Engineer: The target is a gamma-glutamylcyclotransferase from Thermodesulfobacteriota: MSERSPPSDCVFVYGTLKRGGRYHRRIAPFARAWAEGWVPGRLVDLGAYPGWVPGRGRVWGEVVRIEPAAEALAVLDDLEDYHGPGDPANLYERVRVRVETGTGPVEAWAYRYLGPTAGRRVVPGGRWPVGRPGLG

The starting design is a nanobody: QVQLQESGGGLVQAGGSLRLSCAASGSSIIIYDMGWYRQAPGKQRELVAHSILLGYTTYADSVKGRFTISRDNAKNTVYLQMNSLKPEDTAVYYCNAERVKRRGTIYTYWGQGTQVTVSS

Computed backbone of the complex, before any changes:
């Protein structure tokens, strides 16, 4: 059987992977299209990066179409320390989400934070700042 | 943990070409920034070329237009094509792999090096 281009998929990014973000270069080679959107939840400030957790509110970010999806997800899983479903070493878990966009909902992968939130500030407006040096 | 093995070095006359290979094992190169460095006798190791994942490459000014870094992910191998070689390119060439985690930790891995000697 001849090889075909690997299938595409979408990822919702809400922190350091967004355009202008500290780790954007890790997703950029795979990115083919971008749209703004949001998912339900709270965005907590973890210092150099944010965490998306369950809760009331909206977390704003970008849906990106990635290709080839399998390679892109391998890179992102490594960055996010995701070792597969239920692994106790996971810092983030990769989940399927419905992202609300200006042109309707989009199904995507996203990384939800699993660590402690006690004492962490909620990011105002659910939007992680991008394009600023230093403190991320 | 990735292990890196360089090959393709040797003796070549000025103006000639060589292609270096860096075969990786133990881990896939798709999660690494890959690079080539070189060290001439009595000098510090210096960057020659970087390949950041699939799309972004950078080069030392002294090699721009002459050297090309590339990847073959299926063979888990990185190449350095070296054209228009000059005696000042004489050095041991090292393959490098770097892996960055979200917390900022950098894991760095090196090959053993391969000698390139360019005679006049």
């Amino acid at each position: 059987m001849s090889e075909r281009s690997p299938p595409s998929d979408c990822v919702f990014v809400y922190g350091t992977l967004k355009r202008g973000g500290r780790y954007h270069r890790r997703i950029a080679p795979f990115a083919r299209a971008w749209a703004e959107g949001w998912v339900p939840g709270r965005l907590v400030d973890l210092g150099a990066y944010p965490g998306w957790v369950p809760g009331r509110g909206r977390v704003w970010g970008e849906v990106v179409r990635i290709e080839p999806a399998a390679e892109a997800l391998a890179v992102l899983d490594d960055l996010e320390d995701y070792h597969g479903p239920g692994d106790p070493a996971n810092l983030y878990e990769r989940v399927r989400v419905r992202v609300e966009t200006g042109t309707g909902p989009v199904e995507a992968w996203a990384y939800r934070y699993l660590g402690p939130t006690a004492g962490r500030r909620v990011v105002p407006g659910g939007r992680w700042p991008v394009g600023r040096p230093g403190l991320g | 943990q990735v292990q890196l093995q360089e090959s393709g070095g040797g003796l070549v006359q000025a103006g000639g070409s060589l292609r270096l290979s860096c075969a990786a094992s133990g881990s896939s190169i798709i999660i690494y920034d890959m690079g080539w460095y070189r060290q001439a006798p009595g000098k510090q190791r210096e960057l020659v070329a970087h390949s950041i994942l699939l799309g972004y490459t950078t080069y030392a000014d002294s090699v721009k237009g002459r050297f090309t870094i590339s990847r073959d992910n299926a063979k888990n191998t990185v190449y350095l094509q070296m054209n228009s070689l000059k005696p000042e390119d004489t050095a041991v060439y090292y393959c490098n792999a770097e892996r960055v985690k979200r917390r900022g930790t950098i894991y760095t891995y090196w090959g053993q090096g391969t000698q390139v000697t360019v005679s006049s």

With residues numbered sequentially along each chain, how does it sit?

Analyst: All three CDRs meet the target. In CDR1, Ile30 and Ile31 rest on the target's Glu71 and Asp78, while Asp33 pairs with its Arg25 and Arg26. In CDR2, Leu53 and Leu54 lie against the target's Arg26, Val75 and Phe30. CDR3 runs from the helix carrying the target's Asp78 to the loops bearing its Tyr23 and Tyr49. Every structure and outcome here comes from a prediction model, with no binding measured.

Engineer: Lys101 in CDR3 forms salt bridges with the target's Asp78 and Asp81 and hydrogen-bonds to the Asp78 backbone. What does K101G do?

Analyst: It gives a predicted loss, and the model cannot place the mutant reliably. Glycine removes the charge facing those aspartates and probably loosens the loop too.

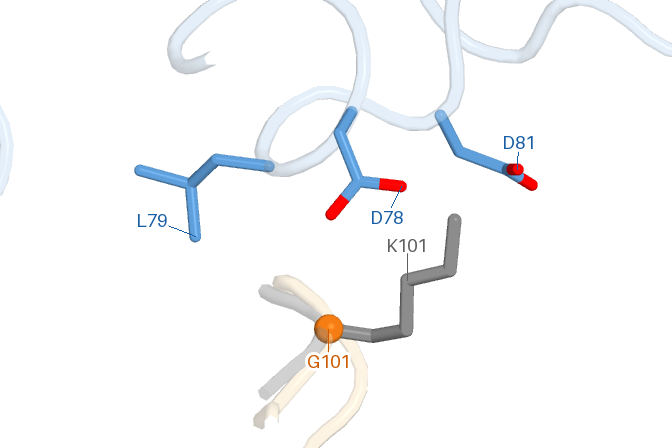
K101G near the target's Asp78, Leu79 and Asp81, with the old side chain gray, the new one orange and target residues blue. Throughout, dashed lines are the polar contacts of just the one model drawn; the text counts only contacts that most of the models share.

Engineer: Ile52 in CDR2 only grazes the target's Arg25. What about I52L?

Analyst: The mutant scores below the starting design and has no dependable pose. So faint a contact doesn't explain that result.

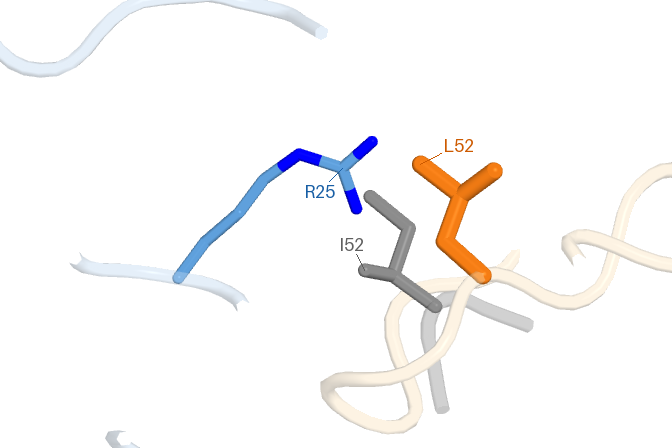
I52L beside the target's Arg25.

Engineer: Arg102 in CDR3 hydrogen-bonds to the target's Thr16, pairs with Glu80 and lies against Tyr49, Leu79 and Tyr92. Its backbone also bonds to Tyr23 and Leu79. How does R102P fare?

Analyst: It is predicted to impair binding, and its placement is uncertain. Proline lacks both arginine's reach and a backbone NH, so it probably disrupts the packing and the main-chain bonding.

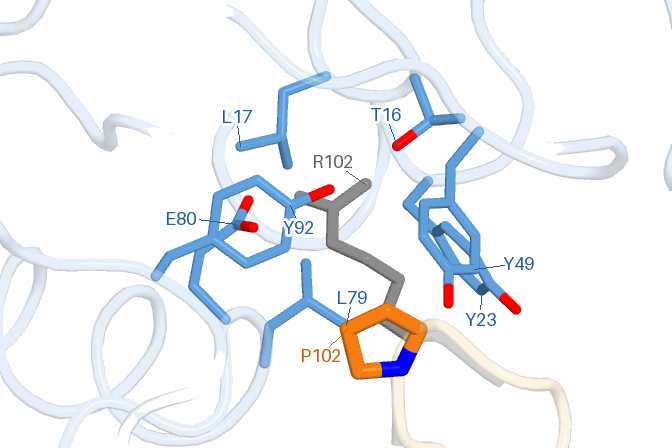
R102P among the target's Thr16, Tyr23, Tyr49, Leu79, Glu80 and Tyr92.

Engineer: And R102M, replacing that same arginine?

Analyst: That is a large predicted gain, and the mutant becomes the current lead. Met102 nestles against the target's Thr16, Tyr23, Tyr49 and Leu79, keeping the backbone bond to Leu79 but giving up the salt bridge. The binder's Ile31 also picks up the target's Ala74. The largely aromatic and aliphatic pocket seems to suit a flexible, neutral chain better than a charged one.

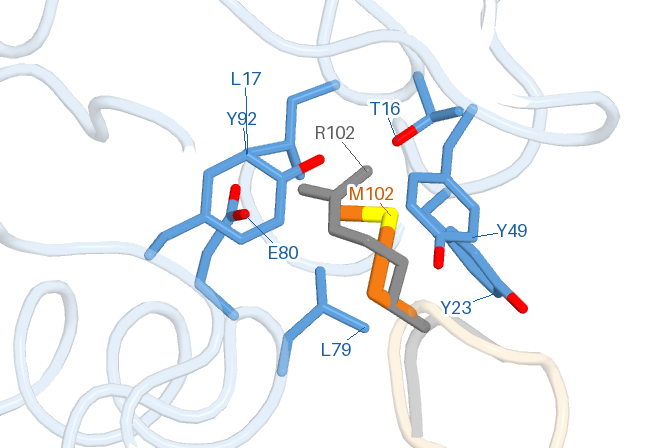
R102M among the target's Thr16, Tyr23, Tyr49, Leu79, Glu80 and Tyr92.

Engineer: In the current lead, Arg103 touches the target's Tyr49 and Leu91 and pairs with Asp81, while Gly104 brushes Arg22 and Tyr23. What happens with R103E and G104I together?

Analyst: Predicted affinity is far lower. The pose shifts: Glu103 hydrogen-bonds to the target's Thr16 but sits close to the like-charged Glu80, and Ile104 meets Tyr49. The binder's His50 and Ile52 gain contact with the target's Arg25, while Ile30 and Ile31 lose their packing. Charge repulsion and added bulk are both plausible causes.

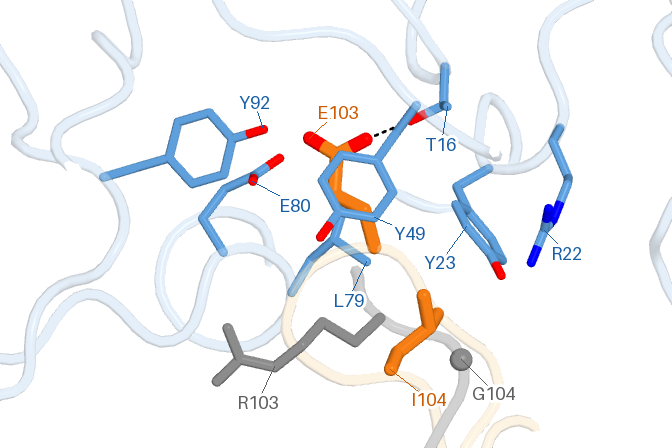
R103E and G104I near the target's Thr16, Tyr23, Tyr49 and Glu80.

Engineer: Lys101 still holds the target's Asp78 and Asp81, now with a backbone bond to Tyr23, and Arg103 shares Asp81. What about K101I with R103G?

Analyst: The mutant is predicted to bind much more weakly, and no trustworthy pose emerges. Both positive partners of Asp81 disappear, a likely cause, though their separate costs are unknown.

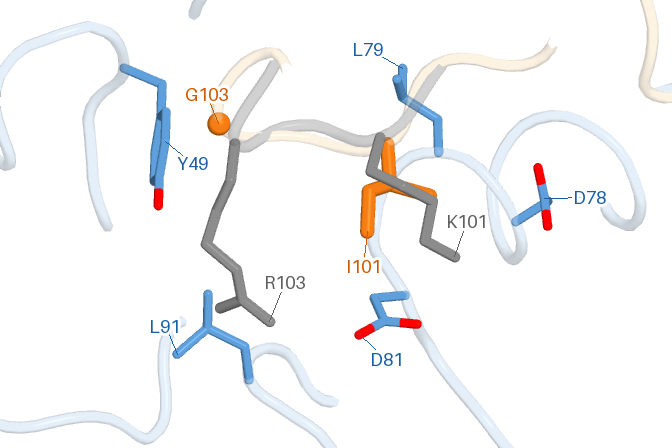
K101I and R103G near the target's Tyr49, Asp78, Asp81 and Leu91.

Engineer: Met102 occupies the pocket of the target's Thr16, Tyr23, Tyr49 and Leu79. How does M102L compare?

Analyst: It scores below the current lead. Leu102 touches Tyr23, Tyr49, Leu79 and Tyr92, but loses Thr16, and its backbone bonds to Tyr23 instead of Leu79. Hydrophobicity alone seems insufficient, and methionine's unbranched shape may fit better.

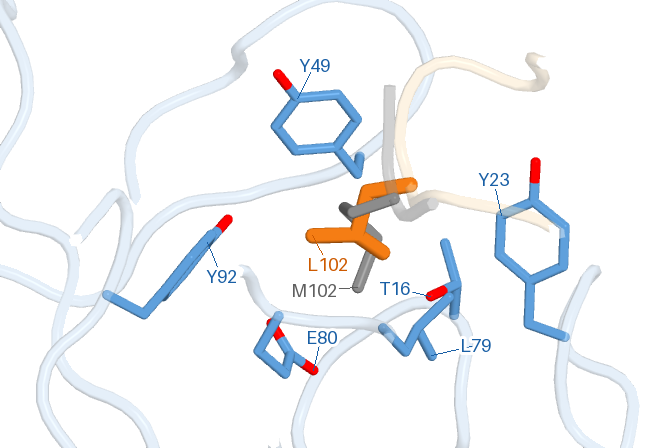
M102L among the target's Thr16, Tyr23, Tyr49, Leu79 and Tyr92.

Engineer: Gly55 in CDR2 hardly reaches the target's Pro29. What does G55A do?

Analyst: It is predicted to improve binding and joins the current lead. Ala55 rests on Pro29, as does the binder's Tyr56 now, although Leu54 leaves the target's Phe30. The methyl group probably fills a small gap against the nonpolar proline ring and may steady the loop.

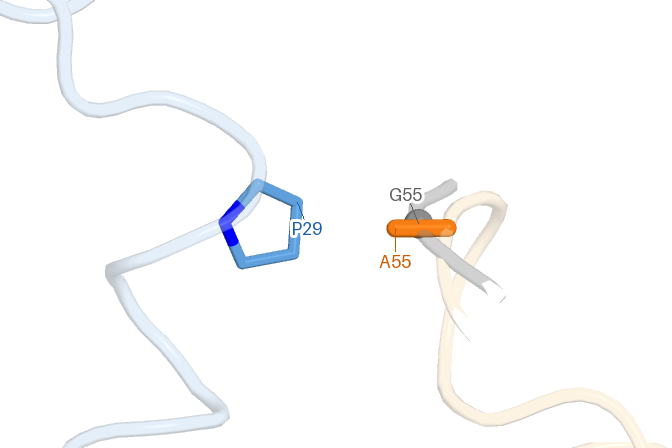
G55A beside the target's Pro29.

Engineer: That Tyr56 lies against the target's Arg25 and Pro29. What about Y56V?

Analyst: The result is a predicted loss. Val56 makes no lasting contact, though the binder's Leu54 regains the target's Phe30. Valine is probably too short to replace a ring spanning arginine and proline.

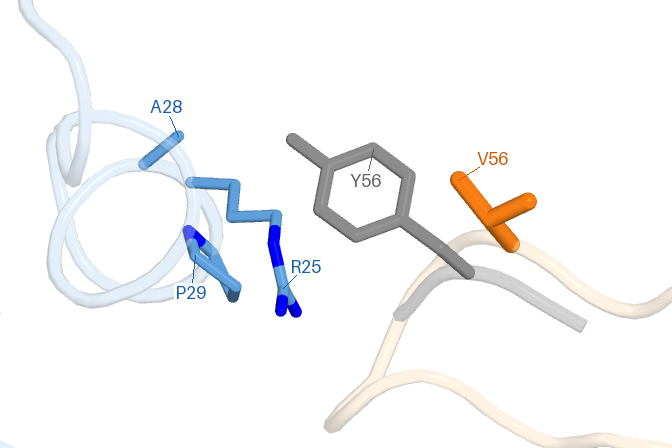
Y56V near the target's Arg25, Ala28 and Pro29.

Engineer: Asp33 in CDR1 forms a salt bridge with the target's Arg26. Suppose D33Y is combined with Y56S, which replaces the ring on Arg25 and Pro29?

Analyst: The mutant scores far below the current lead. Tyr33 leans on both arginines without complementing their charge, and Ser56 has no stable partner. The binder's Ile31 gains a backbone bond to Arg26 but loses the target's Ala74, and Leu53 loses Arg26 and Val75. The missing salt bridge and the missing ring could each contribute.

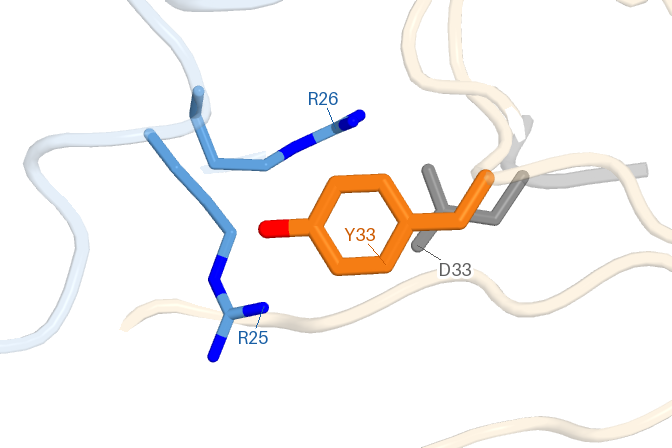
D33Y beside the target's Arg25 and Arg26.

Engineer: Ala55 sits on the target's Pro29, and Lys101 bridges its Asp78 and Asp81. What do A55G and K101G do together?

Analyst: They bring a large predicted loss, with no reliable pose. Glycine is already the poorer choice at each position in the single mutants, so both the proline contact and the charge pairing probably matter here.

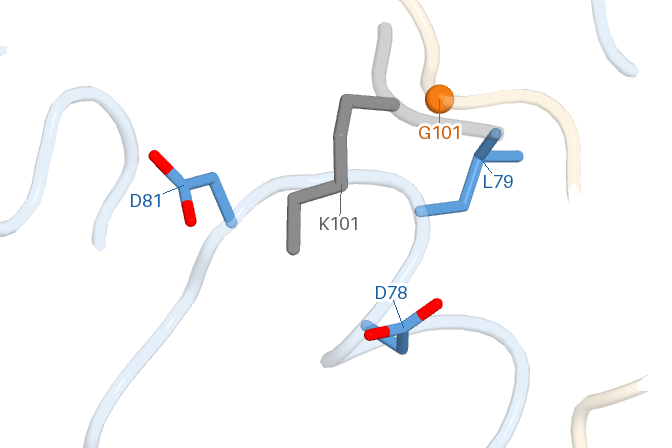
K101G near the target's Asp78, Leu79 and Asp81.

Engineer: Arg99 in CDR3 lies against the target's Asp78 and forms a salt bridge with it. How does R99D fare?

Analyst: Predicted affinity is much lower. Asp99 puts a negative charge beside Asp78, probably turning attraction into repulsion. Nearby, the binder's Val100 trades the target's Tyr23 for Arg26, and Ile31 loses Ala74.

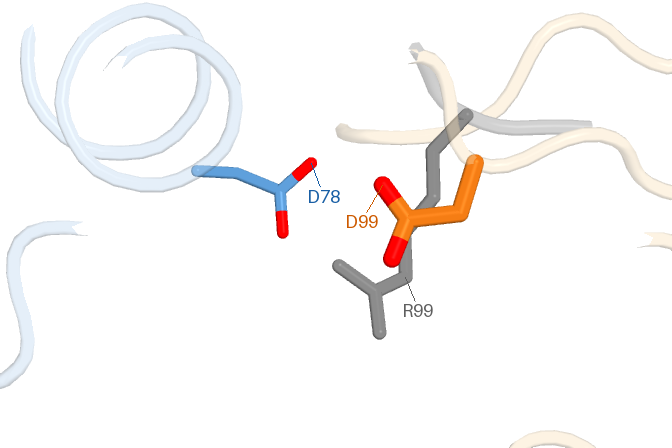
R99D beside the target's Asp78.

Engineer: What about D33K with K101M, changing the partner of the target's Arg26 and a partner of its Asp78 and Asp81?

Analyst: The pair is predicted to impair binding severely, and the model finds no convincing placement. Lysine would bring positive charge toward the arginine, while methionine cannot form salt bridges with the aspartates. Either could be responsible.

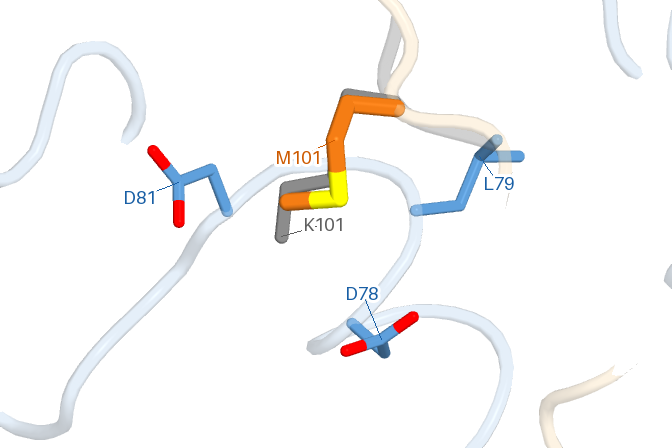
K101M near the target's Asp78, Leu79 and Asp81.

Engineer: And Y56Q with K101R, at the tyrosine on the target's Arg25 and Pro29 and the lysine on its aspartates?

Analyst: This mutant is predicted to bind far more weakly. Arg101 keeps both salt bridges but lacks the backbone bond to the target's Tyr23. Gln56 finds no steady partner, and the binder's Ala55 loses Pro29, which Leu54 now touches. Disturbed CDR2 packing may explain much of the loss, but arginine's own effect is not isolated.

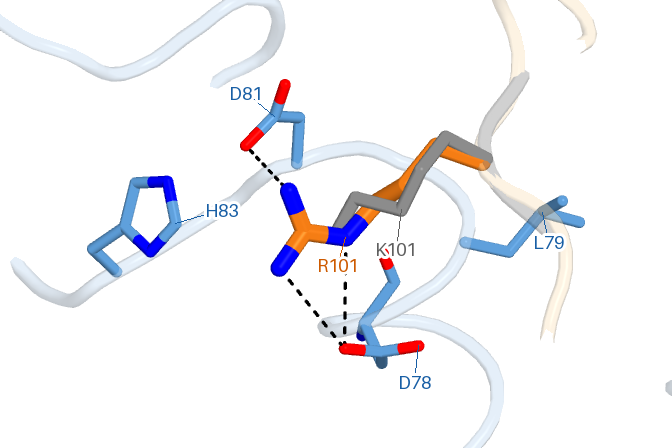
K101R near the target's Asp78, Asp81 and His83.

Engineer: In CDR2, Ile52 skims the target's Arg25 and Arg26, and Leu54 is only just in touch with Glu71. What do I52E and L54I do?

Analyst: Together they give a predicted gain and are carried into the current lead. Glu52 lies along Arg25 and forms salt bridges with both arginines, while Ile54 only brushes the target's Pro29. The new charge pairing is the likelier explanation, though neither mutation appears alone.

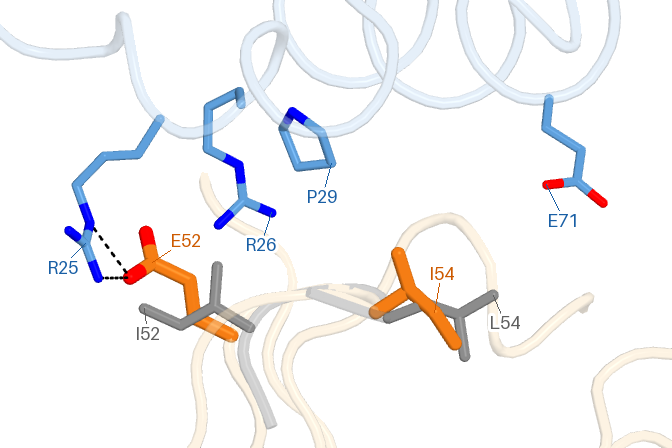
I52E and L54I near the target's Arg25, Arg26, Pro29 and Glu71.

Engineer: With Glu52 on those arginines and Gly104 grazing the target's Tyr23, what about E52F plus G104V?

Analyst: The mutant scores far below the current lead. Phe52 still touches the target's Arg25, but the salt bridges vanish and the binder's Tyr56 loses Arg25. Val104 makes only glancing contacts. Lost charge pairing is a plausible cause, although valine could also strain CDR3.

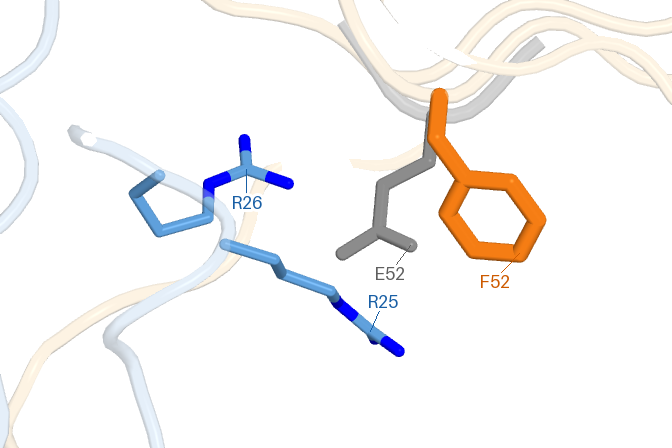
E52F beside the target's Arg25 and Arg26.

Engineer: Which design is best overall?

Analyst: The one carrying I52E, L54I, G55A and R102M. It scores far above the start, with a confidently modelled interface, though real binding remains unknown. Its sequence is: QVQLQESGGGLVQAGGSLRLSCAASGSSIIIYDMGWYRQAPGKQRELVAHSELIAYTTYADSVKGRFTISRDNAKNTVYLQMNSLKPEDTAVYYCNAERVKMRGTIYTYWGQGTQVTVSS

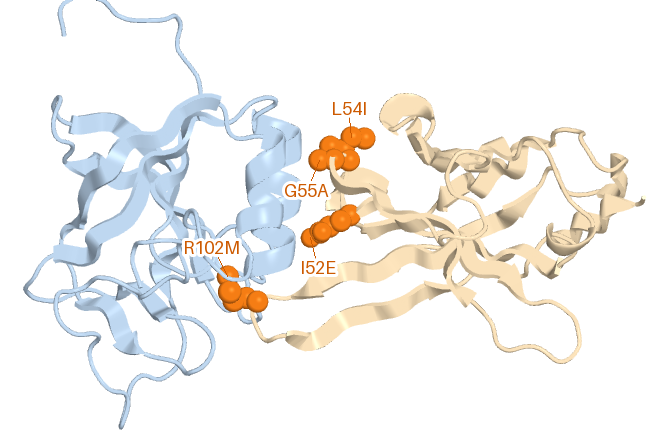
The whole final complex, with the target pale blue, the binder pale orange and side chains that differ from the start as orange spheres.

Engineer: What does this target want from a binder?

Analyst: The predictions favor matching two oppositely charged patches. The target's Arg25 and Arg26 suit acidic partners, here Asp33 and Glu52. Its Asp78 and Asp81 suit basic ones, here Arg99, Lys101 and Arg103. The pocket lined by its Thr16, Tyr23, Tyr49 and Leu79 prefers the binder's flexible, neutral Met102 to arginine, leucine or proline. Around the target's Pro29, the predictions favor a small methyl at binder position 55 and an aromatic ring at 56. The binder's Ile30, Ile31 and Leu53 add packing along the helix bearing the target's Glu71 and Val75.

They disfavor reversing the charge at 99, stripping the side chain from 101, shrinking 56 or placing leucine at 52. Removing the charges at 33, 52 or 103, or enlarging Gly104, also looks risky, though that evidence comes only from paired mutations.